# Nanobody replacements against an EssD-like domain protein

The target was a type VII secretion system EssD-like domain-containing protein from Clostridium.

Target sequence: MWCGTKKVSVAKSGIKVASELKNGKALTESEIIASSGIGNLKGTKGGAEAAEKVKYGEQYTKVNGKKALKSNVEYVTEEGYKYATDSSGRISTVEGSLDAGKAKRNAYAQRTVGKDNGRLNTDDGGHLIASIFKGSGELDNLVPMDATLNRGDWKTMESSWAKALDNGKTVDVKIEPIYSGTSQRPTSFKVKYKVDNGRWIKETFTN

Starting nanobody, numbered sequentially rather than by an antibody scheme: EVQLVESGGGVVQPGGSLRLSCVASRIEEPSPLMAWYRQTPGNQRDWLATIELDGSTDYADSVKGRFTVSRDNAKNTVYLQMNSLRPEDTALYYCRDPVYNYWGQGTLVTVSS

Predicted complex (target, then binder):
């Protein structure tokens, strides 16, 4: 059973956990921290606001007439991959347990992600969760990624995960694109992953 | 715990060749995926090549056509044949098991006149 994430949107009474019960459910503090960036994130006063959990399919908006991600939301795919966006509508995290499979690619989305807002002409539209793990081919899973990184070391990492899955192992991942200013192009990626109950392996990729 | 040991590094003139070896020990079976990297001082390790258990390979553009990765699964050994070496190939060369993130200690290749 999935315990829903709660959001708190309160300036006044300090009701950070319970005041967003409209469409959510109470979660334990541990579940909120571990499972998503949404909900009743523990916070002290100081402007920390929980990301709004949206129904999958409702993570989009328009900016200057073009499809974009909503700011400060969390969405979860049917495959269970949990995403969060930052105040600039950029993917700030994705995490989940990998599953082998194939999702449809979207060539237009890959060519256009981050265009006119940080994308380099030589970038790929890189999947954060690869299509071979049922990662979405849409803007909700794409970032501008250096083509050499995407086709080399990043691909090697994904191949290692695929090999672990082929051998009946589990793979849990968390990917954090890191940004500068308001650019849609990450400057780096922080990745951690765990095969079965092994140790967490951490890597940072310069983009 | 798996141990990876590179060997075969040395000093070679431009245009020369070297063959590096990576022997894996304390393993029950050959790794399904092995990779070669190199590192110059002050820089990140650069990916060079990846080889799967069945011999399928991928290469970085910077070495494609000059370097060849191969493996002998019976010996738990992966090789990097480096041809047409250039001064910019001077680096510390590592093999890696990317699945569990095991790294060798590295072997130094110096290309100089």
């Amino acid at each position: 059973m999935w315990c829903g994430t709660k959001k708190v949107s309160v300036a006044k009474s300090g009701i950070k956990v319970a005041s967003e019960l409209k469409n959510g459910k109470a979660l334990t503090e541990s579940e909120i921290i571990a499972s998503s960036g949404i909900g009743n994130l523990k916070g002290t006063k100081g402007g920390a606001e929980a990301a709004e959990k949206v129904k999958y399919g409702e993570q989009y908006t328009k900016v200057n007439g073009k499809k974009a991600l909503k700011s400060n939301v969390e969405y979860v795919t049917e495959e269970g991959y949990k995403y969060a966006t930052d105040s600039s509508g950029r993917i700030s995290t994705v995490e989940g347990s990998l599953d082998a499979g194939k999702a449809k690619r979207n060539a237009y989305a890959q060519r256009t992600v981050g265009k006119d807002n940080g994308r380099l002409n030589t970038d790929d539209g890189g999947h954060l969760i690869a299509s071979i793990f049922k990662g979405s081919g849409e803007l909700d899973n794409l970032v501008p990624m250096d083509a050499t990184l995407n086709r080399g070391d990043w691909k090697t990492m994904e191949s290692s995960w695929a090999k672990a899955l082929d051998n009946g192992k589990t793979v849990d991942v968390k990917i954090e694109p890191i940004y500068s200013g308001t650019s849609q192009r990450p400057t780096s990626f922080k990745v951690k992953y765990k095969v079965d109950n092994g140790r967490w392996i951490k890597e940072t990729f310069t983009n | 715990e798996v141990q990876l040991v590179e060997s075969g590094g040395g000093v070679v003139q431009p245009g020369g060749s070297l063959r590096l070896s990576c022997v894996a020990s304390r393993i029950e079976e050959p790794s399904p995926l092995m990779a070669w990297y190199r590192q110059t001082p002050g820089n990140q390790r650069d990916w060079l090549a990846t080889i799967e258990l069945d011999g399928s390979t991928d290469y970085a553009d910077s070495v494609k056509g000059r370097f060849t990765v191969s493996r002998d699964n019976a010996k738990n050994t992966v090789y990097l044949q480096m041809n047409s070496l250039r001064p910019e190939d001077t680096a510390l060369y590592y093999c890696r098991d990317p699945v569990y993130n095991y790294w060798g200690q590295g072997t130094l290749v110096t290309v100089s006149s």

All structures and binding effects described here were computed, not measured.

## 1. Pro98Thr/Tyr100Pro

For the Pro98Thr/Tyr100Pro mutant, predicted binding strength shrank sharply from that of the starting design. In the binder's CDR3, Pro98 had rested against target Thr156 and made a backbone hydrogen bond to target Tyr193, while Tyr100 only grazed the target. The mutant could not be placed reliably. Moving a proline may have reshaped the loop, but neither replacement could be blamed alone.

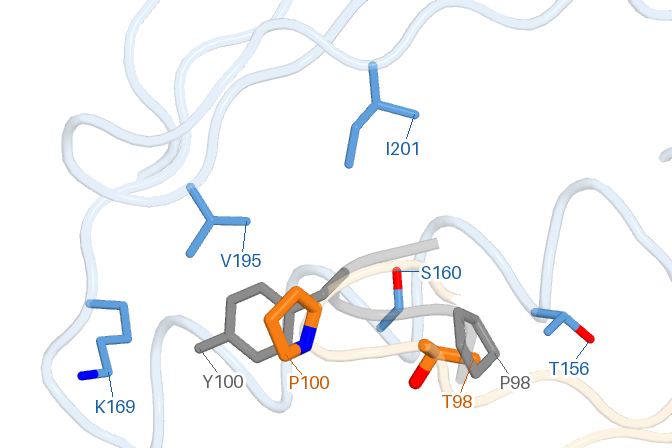
Pro98Thr/Tyr100Pro overlaid on the earlier pose, with old side chains gray, new ones orange, and target residues including Thr156 and Val195 blue. Each close-up shows one of several predicted models, with close polar atoms joined by dashes; only those that persist from model to model count as bonds in the text.

## 2. Asn101Met

The Asn101Met mutant showed much poorer predicted binding. Asn101 in CDR3 had lain against target Ile201, and no dependable pose emerged with methionine. A hydrophobic neighbor was apparently not enough to make this longer, nonpolar side chain suitable.

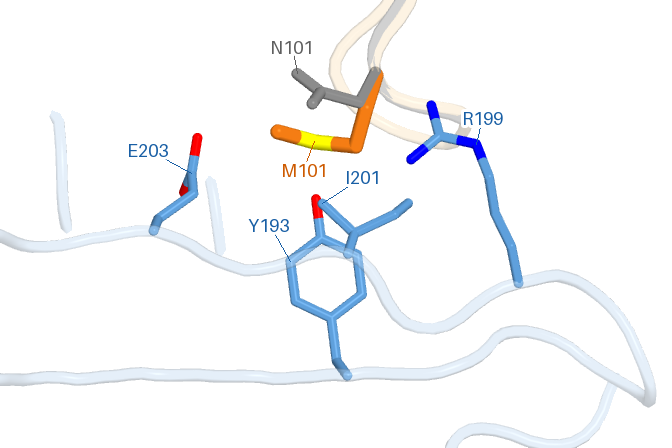
Asn101Met overlaid on the earlier pose, near target Arg199, Ile201 and Glu203.

## 3. Val99His

The Val99His mutant's affinity was estimated to be far lower than that of the running best. Val99 in CDR3 had sat against Ser160 on a target helix. The new pose was uncertain, but a polar imidazole ring may fit poorly where a compact aliphatic group had been.

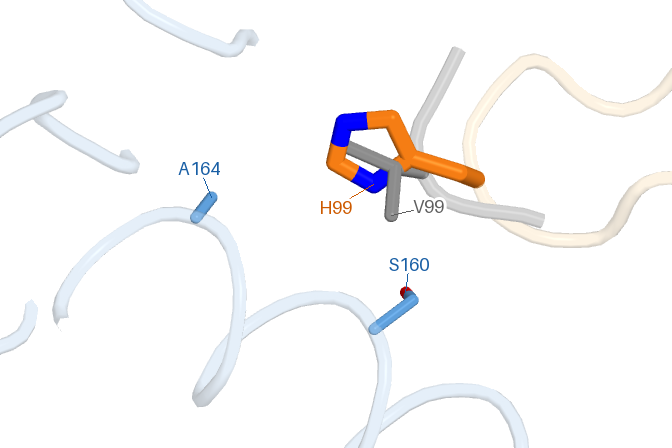
Val99His beside target Ser160 and Ala164.

## 4. Leu33Pro

The predicted effect of Leu33Pro was strongly unfavorable for binding. Leu33 in CDR1 had covered target Ser159 and Ser160, and the mutant lacked a trustworthy pose. Proline has less reach and restricts the backbone, either of which could have disturbed this packing.

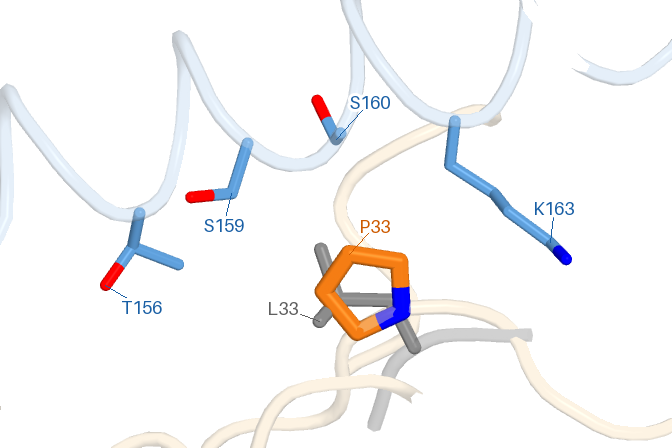
Leu33Pro with target Ser159, Ser160 and Lys163.

## 5. Thr50Asp

With Thr50Asp, modelled engagement with the target faded badly. Thr50 in CDR2 had hydrogen-bonded to target Thr156, whereas the aspartate's contacts could not be established. One plausible cost was stripping water from a carboxylate without giving it a positive partner.

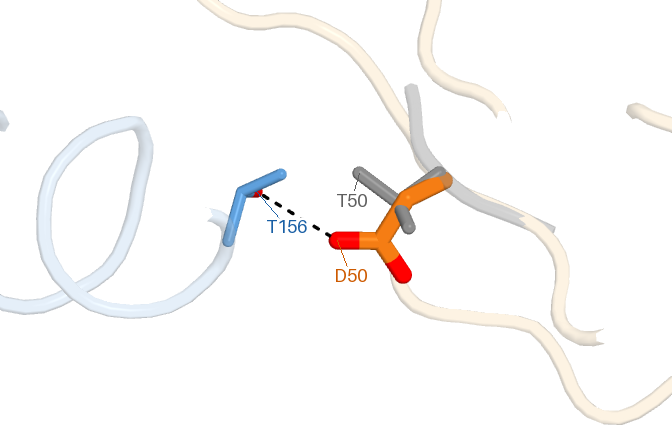
Thr50Asp next to target Thr156.

## 6. Asn101Asp

For the Asn101Asp mutant, predicted binding strength grew, making it the running best. Asp101 kept the contact with target Ile201 and added a salt bridge and a backbone hydrogen bond to target Arg199. Binder Pro98 also gained packing against target Ser160.

Aspartate is about the size of asparagine but carries a charge that complements arginine, something methionine could not offer. That attraction probably outweighed its closeness to the similarly charged target Glu203.

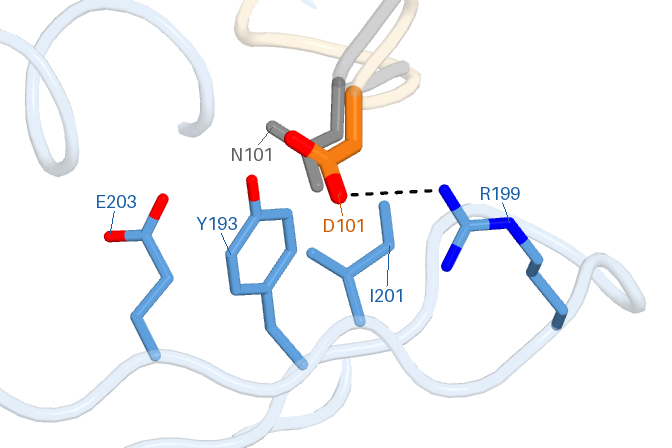
Asn101Asp among target Tyr193, Arg199, Ile201 and Glu203.

## 7. Pro98Phe

The Pro98Phe mutant, built on the Asp101 design, showed far poorer computed binding. Binder Pro98 had touched target Thr156 and Ser160 while hydrogen-bonding through the backbone to target Tyr193. No reliable complex emerged. Phenylalanine may have been too bulky, or the loop may have depended on proline's rigidity.

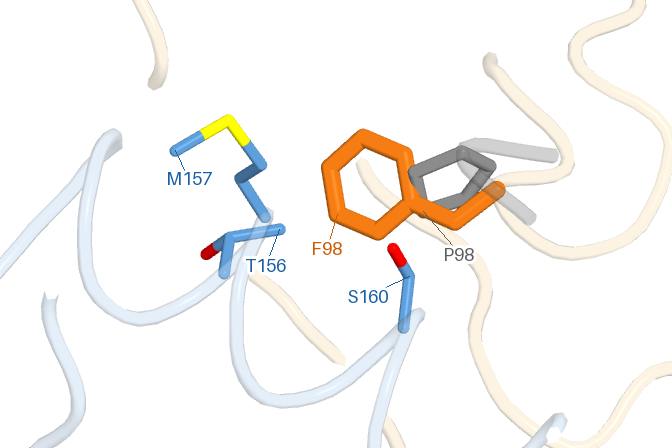
Pro98Phe overlaid on the earlier pose, with target Thr156, Met157 and Ser160.

## 8. Arg96His

The Arg96His mutant's affinity was estimated to be far below that of the running best. Arg96 in CDR3 had formed a salt bridge with target Glu203. The mutant's placement was unresolved, but histidine is shorter and mostly neutral, so it probably could not sustain that pairing.

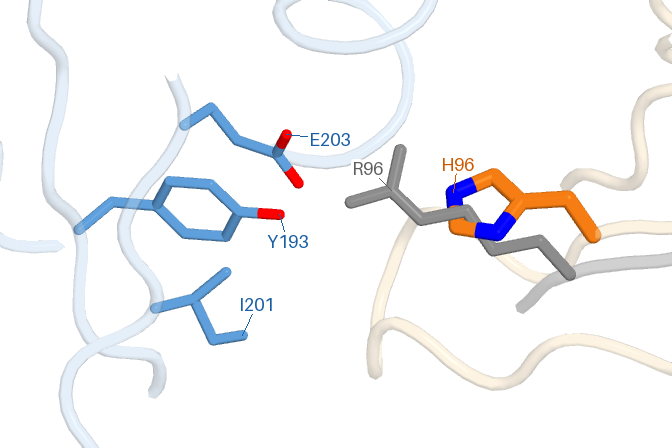
Arg96His near target Tyr193, Ile201 and Glu203.

## 9. Leu33Ile

The predicted effect of Leu33Ile was strongly favorable for binding, and it joined Asp101 in the running best. Isoleucine covered target Ser159 and Ser160 just as leucine had. Elsewhere, binder Tyr100 gained a backbone hydrogen bond to target Arg199, and binder Asp101 no longer sat close to target Glu203.

The unchanged local contacts did not explain so large a gain. Unlike proline, isoleucine preserves leucine's bulk, and its different branching may have let CDR3 settle better.

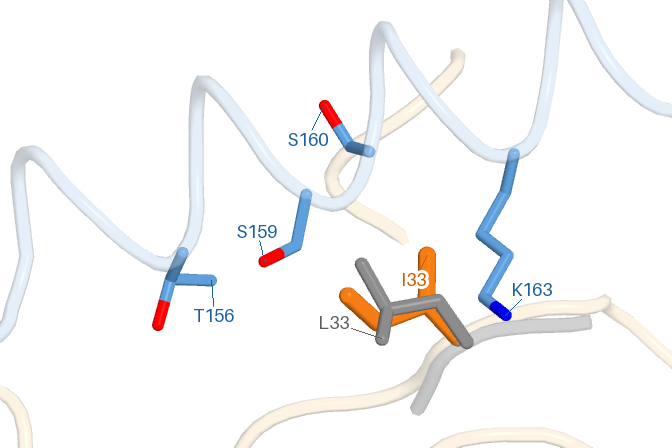
Leu33Ile with target Ser159, Ser160 and Lys163.

## 10. Pro98Val/Tyr100Phe

With Pro98Val/Tyr100Phe, modelled engagement fell away steeply, and the pose shifted. Binder Val98 still met target Thr156 but lost proline's contacts with target Ser160 and Tyr193. Binder Phe100 merely brushed target Arg199, where tyrosine had made a backbone hydrogen bond and also leaned on target Val195.

Binder Trp47 lost its hydrogen bond to target Thr156, and binder Asp101 again approached target Glu203. The result fitted a preference for proline at 98, although the replacements were not separated.

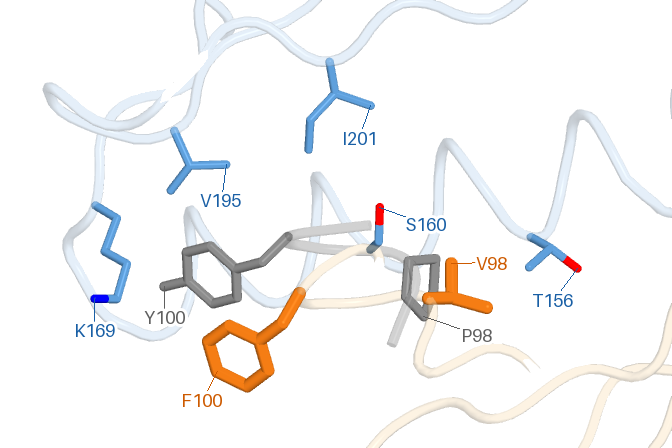
Pro98Val/Tyr100Phe with target Thr156, Ser160 and Val195.

## 11. Pro32Thr/Asp101Trp

For the Pro32Thr/Asp101Trp mutant, computed binding strength dropped greatly. Pro32 in CDR1 had rested on target Lys163, while binder Asp101 had paired with target Arg199 and touched target Ile201. No credible pose was found. Tryptophan cannot form that salt bridge, but a loosened CDR1 could also have contributed.

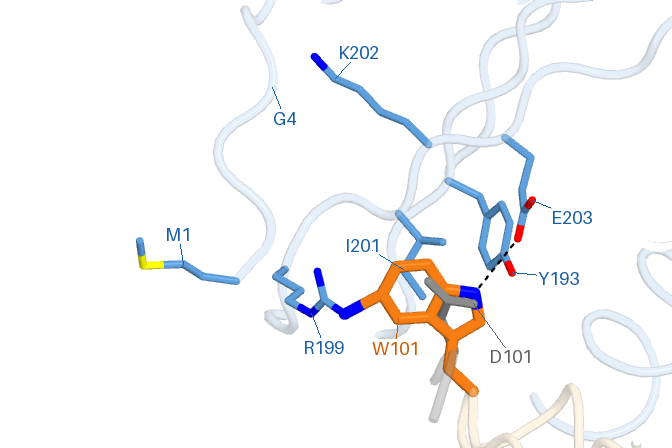
Asp101Trp near target Arg199, Ile201 and Glu203.

## 12. Ala35Met/Arg96Asn

The Ala35Met/Arg96Asn mutant showed much weaker predicted binding. Ala35 in CDR1 had only skimmed target Thr156, and binder Arg96 had bridged to target Glu203. With the new arrangement uncertain, crowding by methionine and loss of arginine's charge both remained possible causes, the latter echoing Arg96His.

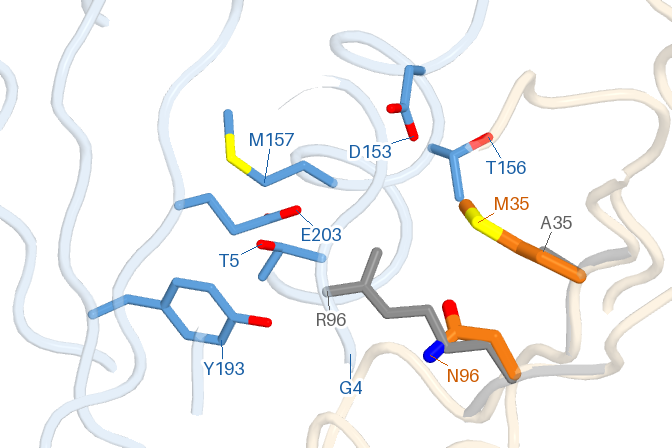
Ala35Met/Arg96Asn overlaid on the earlier pose, with target Asp153, Thr156 and Glu203.

## 13. Ile33Trp

The Ile33Trp mutant's affinity was estimated to be much lower than that of the running best. Binder Ile33 had fitted against target Ser159 and Ser160, and tryptophan gave no convincing pose. Such small residues let a partner come close to the helix, perhaps leaving too little room for an indole.

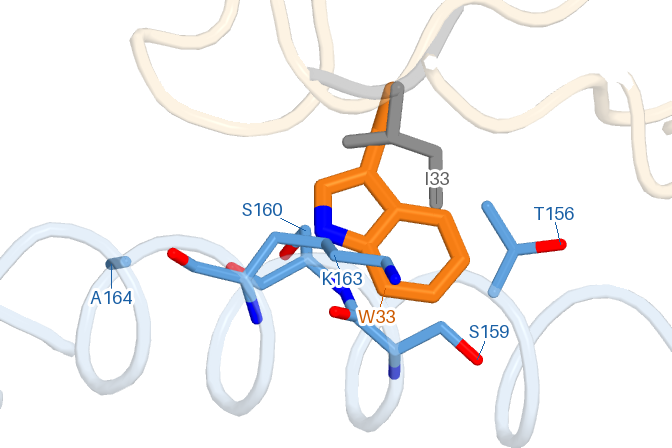
Ile33Trp overlaid on the earlier pose, beside target Ser159, Ser160 and Lys163.

## 14. Glu52Asp/Tyr100Phe

The computed effect of Glu52Asp/Tyr100Phe was unfavorable for binding. Asp52 in CDR2 retained glutamate's packing and salt bridge with target Lys163. Binder Phe100 kept the contact with target Val195 and added target Lys169, but the backbone hydrogen bond to target Arg199 disappeared and the pose moved. The shorter acid, the missing hydroxyl or both could have been responsible.

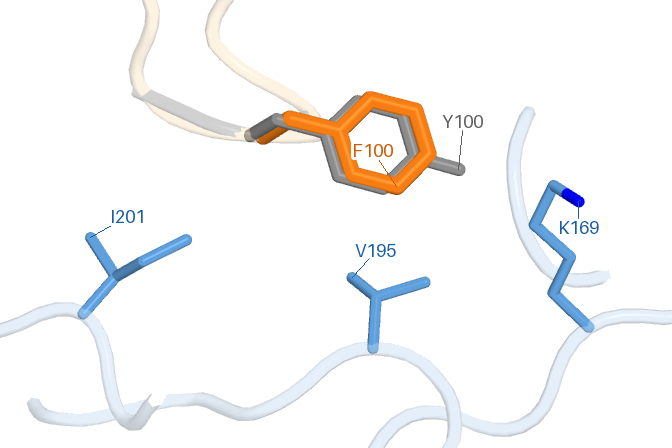
Tyr100Phe with target Lys169, Val195 and Ile201.

## 15. Thr50Val

With Thr50Val, modelled engagement intensified, and the replacement was carried forward. Binder Thr50 had by now both packed against and hydrogen-bonded to target Thr156. Valine kept only the packing, and binder Pro98 lost its contact with that same residue.

Valine has nearly the shape of threonine, with a methyl in place of the hydroxyl. Together with the aspartate result, this suggested a site where a polar group costs more to desolvate than its hydrogen bond repays.

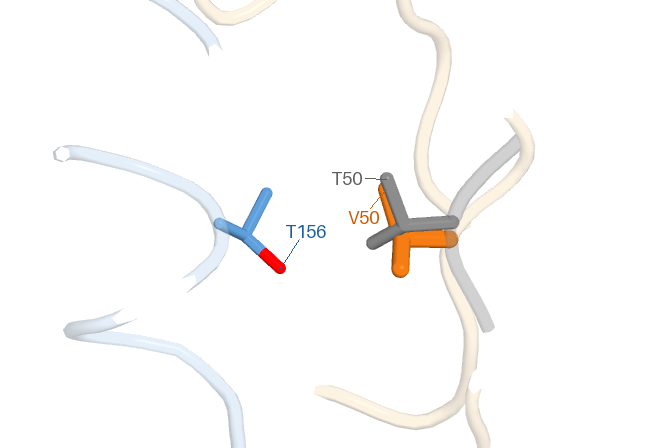
Thr50Val next to target Thr156.

## 16. Asp58Gly/Val99Ile

For the Asp58Gly/Val99Ile mutant, predicted binding strength rose, and both replacements were kept. Asp58 in CDR2, originally salt-bridged to target Lys155, had by this stage only marginal contact with it and with target Arg151. Glycine made no lasting contact. Binder Ile99 sat against target Ser160 as valine had.

Isoleucine adds a little bulk while staying aliphatic, unlike histidine. Still, the contacts did not explain the gain or show which replacement supplied it.

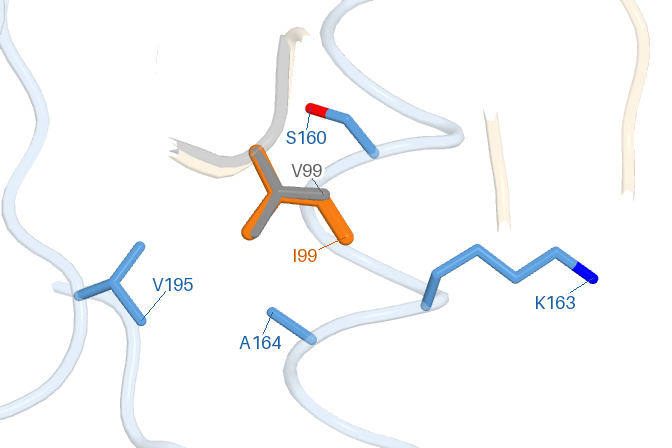
Val99Ile among target Ser160, Lys163, Ala164 and Val195.

## 17. Asp101Trp

The Asp101Trp mutant showed far poorer predicted binding. Tryptophan lay against target Val195 and Ile201 but gave up the salt bridge to target Arg199, and binder Tyr100 lost its own packing on target Val195. With binder Pro32 intact this time, the replacement was damaging by itself. Extra hydrophobic surface apparently could not substitute for the charge pair.

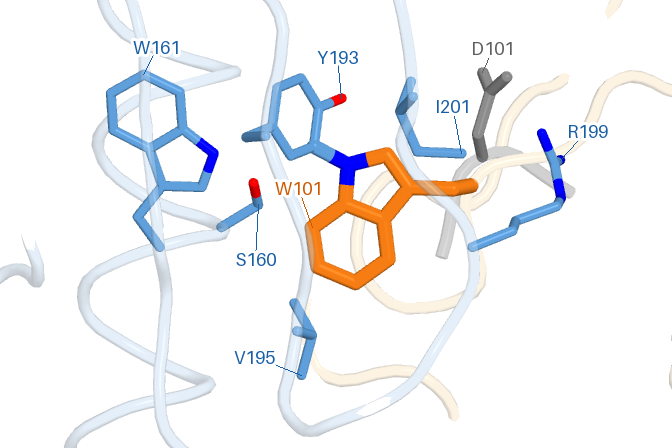
Asp101Trp with target Val195, Arg199 and Ile201.

## What this target wants from a binder

The best design carried Leu33Ile/Thr50Val/Asp58Gly/Val99Ile/Asn101Asp and was predicted to bind far better than the starting nanobody.

Final sequence: EVQLVESGGGVVQPGGSLRLSCVASRIEEPSPIMAWYRQTPGNQRDWLAVIELDGSTGYADSVKGRFTVSRDNAKNTVYLQMNSLRPEDTALYYCRDPIYDYWGQGTLVTVSS

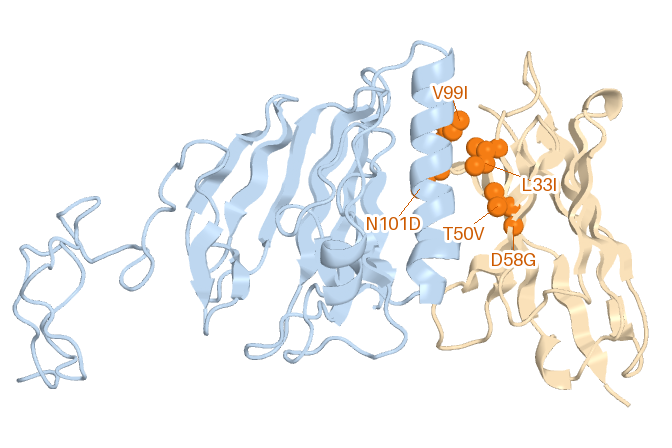
The final complex, with the target pale blue, the binder pale orange and side chains that differ from the start as orange spheres.

Along the target's helical face, the predictions favor modest aliphatic side chains on the binder: Val50 against Thr156, Ile33 against Ser159, Ser160 and Lys163, and isoleucine or valine at 99 against Ser160. They also favor keeping binder Pro98, which in the final model touched target Thr156 and Ser160 and made a backbone hydrogen bond to target Tyr193.

Around this packing they favor complementary charges, with binder Arg96, Asp101 and Glu52 facing target Glu203, Arg199 and Lys163, respectively. Binder Pro32 and Tyr100 rested on target Lys163 and Val195, although they, like Glu52, were never replaced alone. Framework residues Tyr37, Gln44 and Trp47 hydrogen-bonded to target Asp153, Thr206 and Thr156, respectively, and were never varied.

On the binder, the predictions argue against large aromatics at 33, 98 or 101, proline at 33, aspartate at 50, histidine at 99, methionine at 101, and giving up the charge at 96 or 101.